Shaping a nanobody against a bacterial endonuclease

The target was a bacterial endonuclease, or possibly one domain of it: MNWSVYIILCSDDSLYTGITTDVPRRFTQHANRQGAKYFRGRHPKQLLYVEHNHNRSSASRRESMIKKLSRMEKWQLIQSGATQPASDSEKLPQDGEKNDF

The starting binder was a nanobody of 124 residues: EVQLVESGGGVVQPGRSLRLSCAASGFTISEYFMHWVRQAPGKGLEWIGNIDLVGNTNYNPSLKSLVTISRDDSTNTLYLQMNSLRAEDTAIYYCAKSKGGGISRNINRANGYWGKGTLVTVSS

The site centred on a target strand running from Gln46 to Glu51. Binder Phe33, in CDR1, lay against target Leu47 through Val50, while binder Glu31 and Tyr32 met target His52. In CDR2, Leu53 and Val54 covered a hydrophobic patch that included target Val23, Pro24 and Phe27. CDR3 made mostly backbone hydrogen bonds, to the strand and to the target stretch from Gly81 to Gln84.

Residues are numbered sequentially along each chain, not by an antibody scheme. Each design was made from, and compared with, the best so far, called the incumbent. All structures and binding effects here were computed, and none was measured in an experiment.

I103N, in CDR3, gave a better predicted binder and became the incumbent. Ile103 had only grazed target Gln46, and the asparagine found no steady partner. The pose shifted, bringing binder Glu31 against target His52 and breaking the backbone bond between binder Asn111 and target Gln84. A polar residue may have suited this little-buried position better.

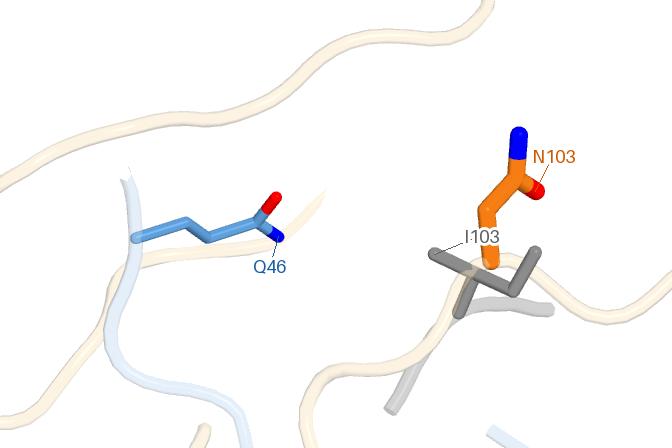
I103N near target Gln46, with the old side chain gray, the new one orange and the target blue. In every panel, a dashed line is a polar contact in that particular model; some don't hold up in repeat predictions, and the text doesn't count them.

D52M, in CDR2, was expected to reduce affinity greatly. Asp52 had made only glancing contact with target Leu47, yet with methionine the binder could not be placed reliably. The short, charged side chain may have supported the shape of CDR2.

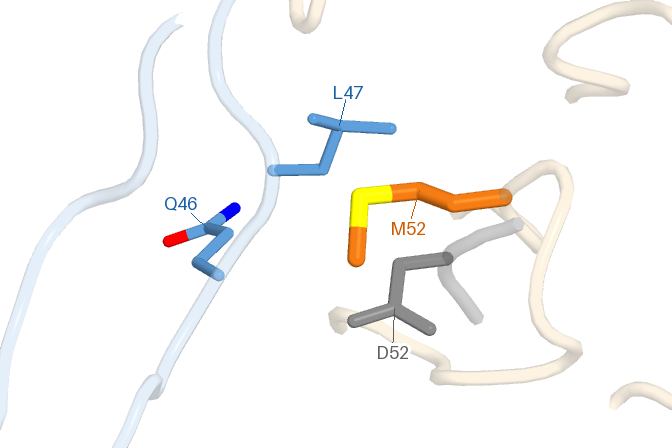
D52M beside target Gln46 and Leu47.

With S98D, in CDR3, computed binding went down sharply. Ser98 had rested against target Ala82, whereas aspartate held no lasting contact and the binder adopted a different pose. A carboxylate is costly to strip of water, and an alanine neighbour probably offered little in return.

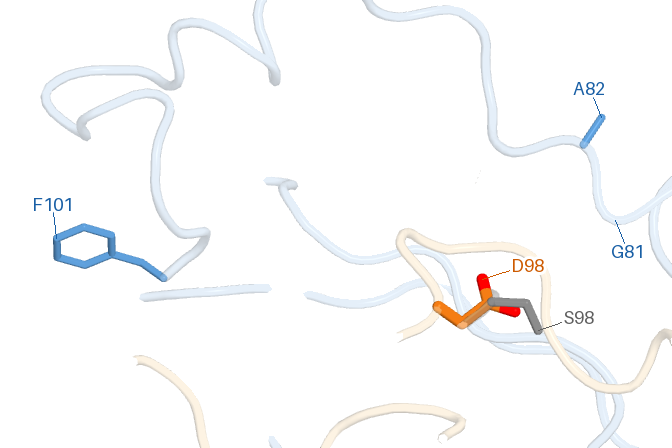
S98D with target Gly81, Ala82 and Phe101.

N108Y, further along CDR3, left predicted binding about the same, and the incumbent stayed. Asn108 had brushed target Asn99, and in a shifted pose tyrosine brushed target Thr83 and Leu92 instead. The ring apparently found nowhere to bury itself.

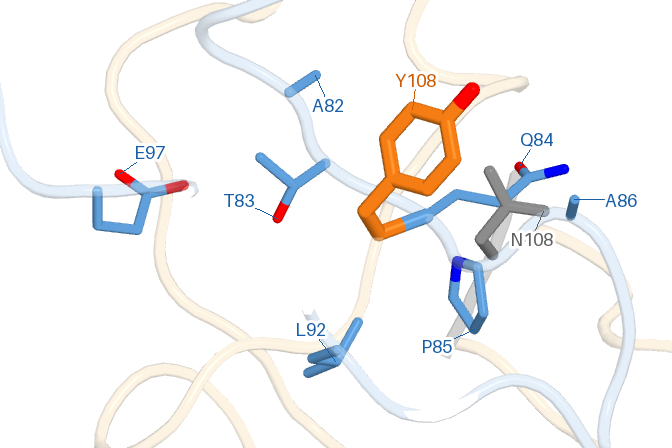
N108Y among target Ala82 to Ala86, Leu92 and Glu97.

The V54W design was predicted to bind much more weakly. Val54, in CDR2, had fitted against Pro24 and Phe27 on a target helix, and the tryptophan variant had no dependable pose. Both residues are hydrophobic, so the likely difficulty was fitting a bulky indole where a compact valine had sat.

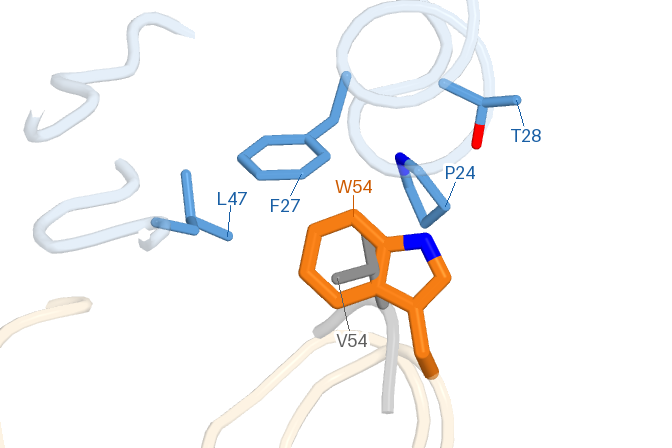
V54W with target Pro24, Phe27, Thr28 and Leu47.

A110N, in CDR3, made a poorer predicted binder. As the pose shifted, a backbone hydrogen bond to target Asn99 gave way to one with target Gln84. That exchange alone did not explain the loss.

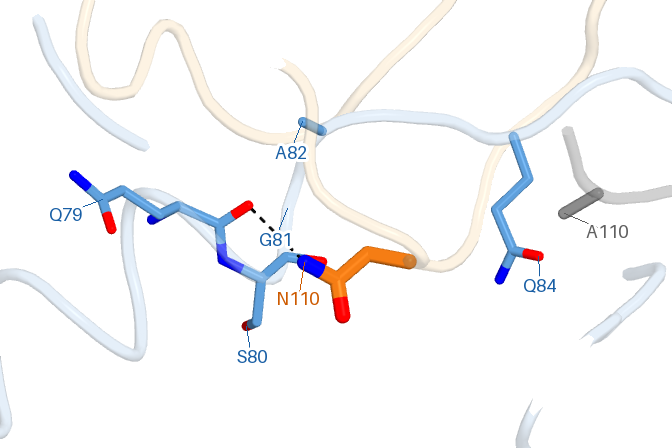
A110N near target Gln79 to Ala82 and Gln84, with the old binder laid onto the new pose.

N108W left computed binding essentially unchanged and was not kept. The faint contact with target Asn99 disappeared, the pose shifted, and tryptophan gained no stable partner. Since tyrosine had also been neutral, binder position 108 seemed to contribute little.

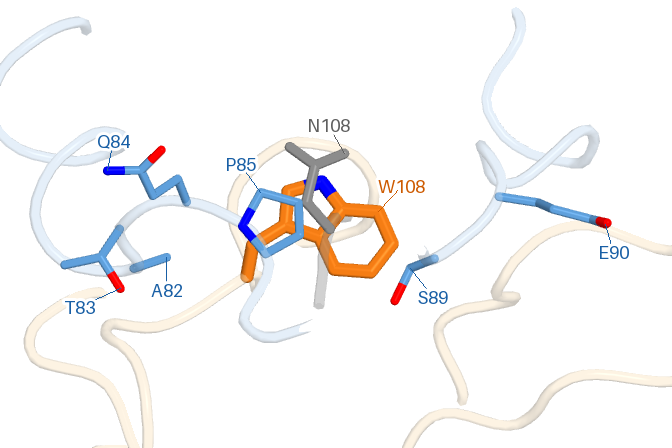
N108W overlaid in the new pose, with target Ala82 to Pro85, Ser89 and Glu90.

N56D, in CDR2, was expected to reduce affinity severely. Asn56 had lightly touched target Phe27, and no trustworthy pose emerged with aspartate. The two side chains are nearly the same size, which suggested that the cost lay in a negative charge near the aromatic ring or in a lost hydrogen bond donor.

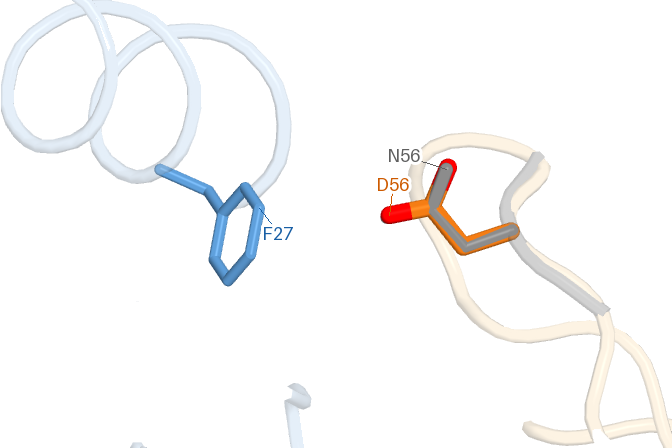
N56D beside target Phe27, with the variant laid onto the earlier pose.

Computed binding went down with K99G, in CDR3. Lys99 had leaned on target Gly81 and made backbone hydrogen bonds with target Val50 and Gly81. Glycine kept none of these, and the pose changed. Glycine can form the same backbone bonds, so added flexibility or lost packing was the likelier cause.

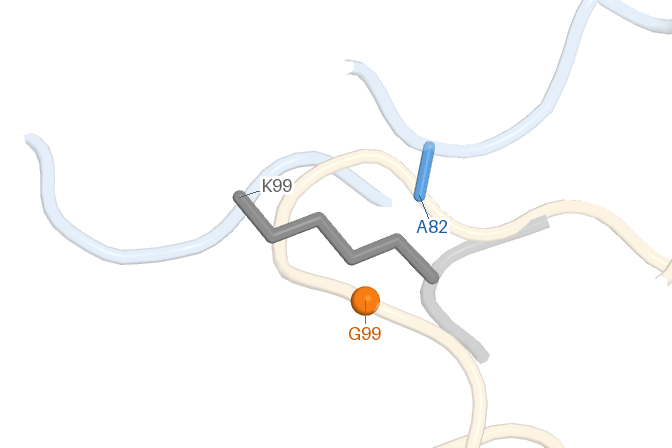
K99G overlaid in the new pose, with target Ala82.

G101N, in CDR3, was predicted to bind much more tightly and became the incumbent, retaining I103N. Gly101 had offered only a backbone bond to target Leu48. In a different pose, asparagine hydrogen bonded to target Tyr49, lay along target Tyr49, Val50 and Glu51, and paired its backbone with that of Val50. Binder Asn103 now engaged target Leu47 and Leu48. The gain probably reflected this new alignment of the loop along the strand as well as the added side chain.

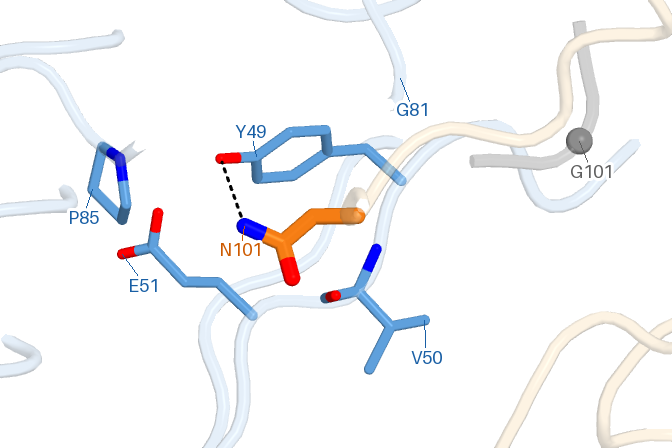
G101N overlaid in the new pose, with target Tyr49, Val50, Glu51, Gly81 and Pro85.

N103Y produced a far poorer predicted binder. Tyrosine preserved the packing and backbone pairing with target Leu48 but lost the hydrogen bond from the Asn103 side chain to the backbone of target Leu47. Binder Phe33 also slid from target Tyr49 and Val50 onto Leu48. A short amide seemed to reach the strand edge in a way the long phenol could not.

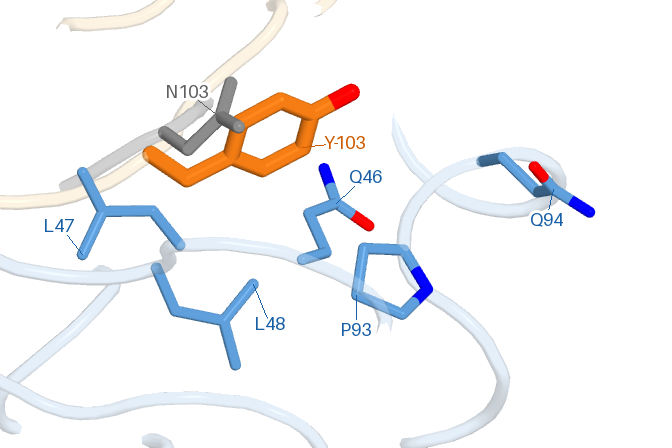
N103Y overlaid in the new pose, with target Gln46 to Leu48, Pro93 and Gln94.

K97Q, at the base of CDR3, was expected to reduce affinity. Neither lysine nor glutamine touched the target consistently, but the pose shifted and binder Phe33 lost contact with target Tyr49. The effect was presumably indirect, perhaps through the way the loop was supported.

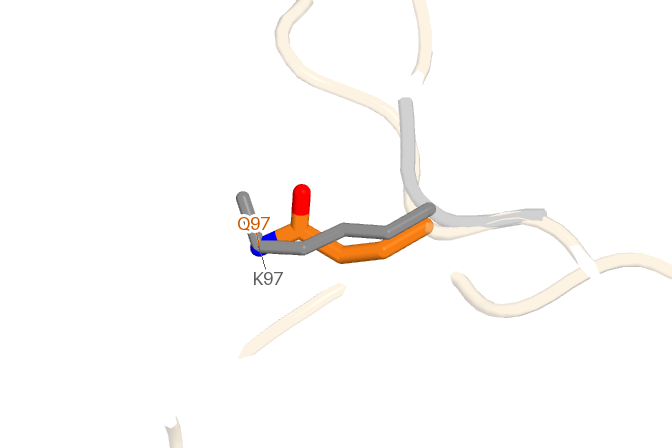
K97Q overlaid in the new pose, with no target residue close enough to draw.

With S98V, computed binding fell steeply. Serine and valine alike only skimmed target Gly81, so the contacts did not account for the result, although the pose shifted. Together with S98D, this suggested that binder position 98 had little tolerance for anything larger than serine.

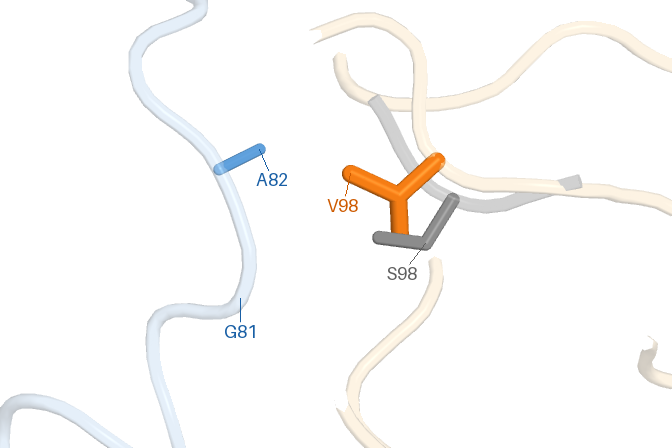
S98V overlaid in the new pose, with target Gly81 and Ala82.

E31R, in CDR1, was expected to enhance affinity and joined I103N and G101N in the incumbent. Glu31 had made only a backbone hydrogen bond to target His52. Arginine kept it, added a side-chain hydrogen bond and settled against the histidine, as its long chain and flat guanidinium group allow. The shifted pose also let binder Ser104 bond to target Gln79, which may have contributed.

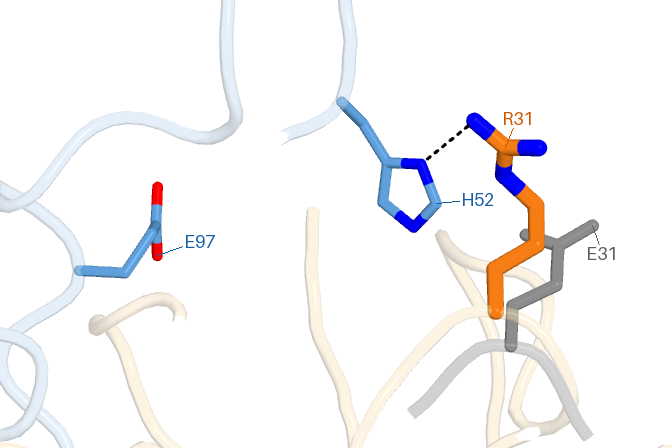
E31R with target His52 and Glu97.

The neighbouring substitution Y32T gave a design predicted to bind more weakly. Tyr32 had pressed against target His52, which the shorter threonine apparently could not reach. As the pose shifted, binder Phe33 left target Val50, binder Val54 left target Pro24, and binder Asn101 lost its hydrogen bond to target Tyr49. The ring may therefore have steadied the wider interface.

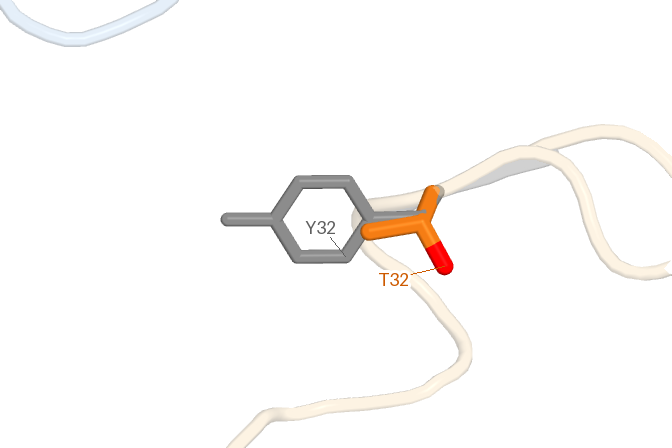
Y32T overlaid in the new pose, with no target residue near enough to show.

N103F was a poorer predicted binder. Phenylalanine lay against target Gln46 and Leu48 and kept the backbone pairing with Leu48, but it had no polar group to offer the backbone of target Leu47. Binder Phe33 lost target Tyr49 and Val50, and binder Asn58 lost its bond to target Gln46. The extra packing apparently did not make up for these losses.

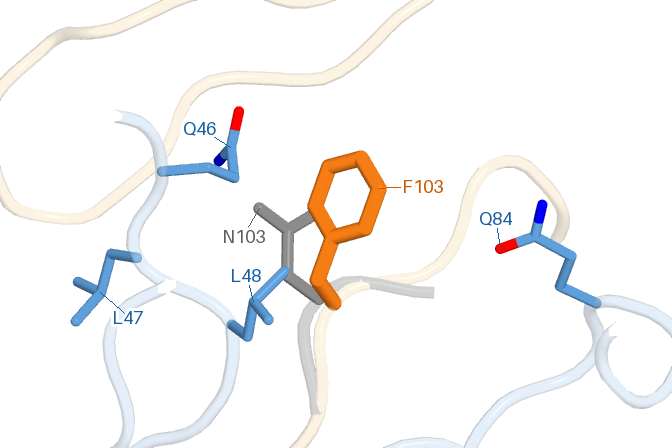
N103F with target Gln46, Leu47, Leu48 and Gln84.

N103Y, now made on the incumbent carrying Arg31, again sent computed binding far down. This time tyrosine held none of the contacts that Asn103 had made with target Leu47 and Leu48. The bonds from binder Asn101 to target Tyr49 and from binder Ser104 to target Gln79 also vanished, suggesting that the ring displaced the surrounding loop.

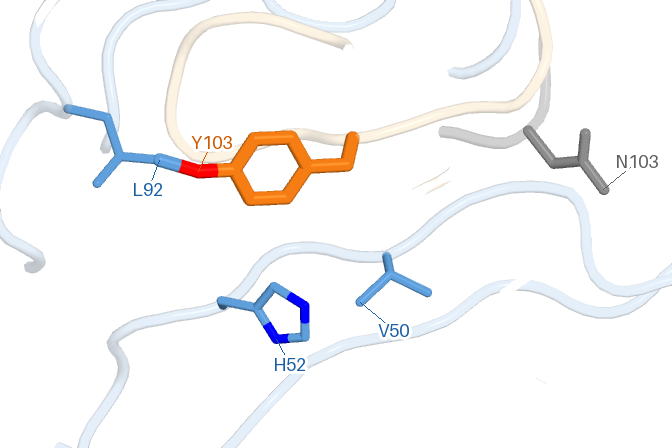
N103Y overlaid in the new pose, with target Val50, His52 and Leu92.

The best design overall carried E31R, G101N and I103N, had a confidently modelled interface, and was predicted to bind much more tightly than the start: EVQLVESGGGVVQPGRSLRLSCAASGFTISRYFMHWVRQAPGKGLEWIGNIDLVGNTNYNPSLKSLVTISRDDSTNTLYLQMNSLRAEDTAIYYCAKSKGNGNSRNINRANGYWGKGTLVTVSS

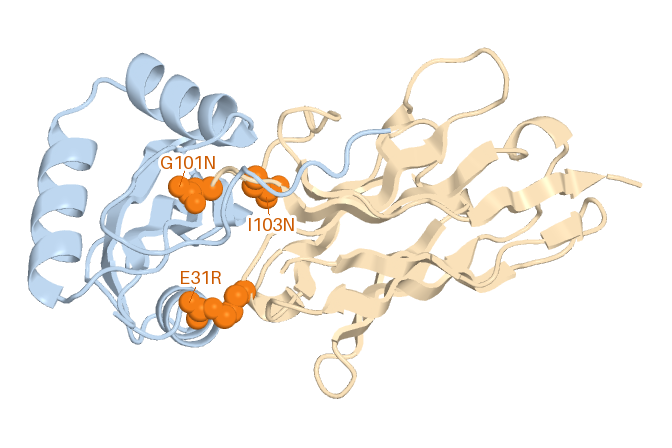
The whole final complex, with the target pale blue, the binder pale orange and the side chains from E31R, G101N and I103N as orange spheres.

The predictions favored a binder that laid CDR3 along the target strand from Leu47 to Glu51, with short amide side chains supplementing the backbone pairing. Binder Asn101 served target Tyr49 and Val50, and binder Asn103 served target Leu47 and Leu48. At target His52, they favored a long hydrogen bond donor at binder position 31 and an aromatic ring at 32. Binder Phe33, Leu53 and a compact Val54 supplied the hydrophobic contact with the strand and adjacent helix. Binder Asn58, Gly100, Ser104 and Asn111 added hydrogen bonds, although these, like Phe33 and Leu53, were never varied.

The predictions disfavored aromatic rings at binder position 103, tryptophan at 54, threonine at 32, glycine at 99 and asparagine at 110. They also favored leaving binder Asp52, Asn56, Lys97 and Ser98 alone, even though these had little or no contact with the target. Position 108 accepted large aromatic side chains, but with no predicted gain.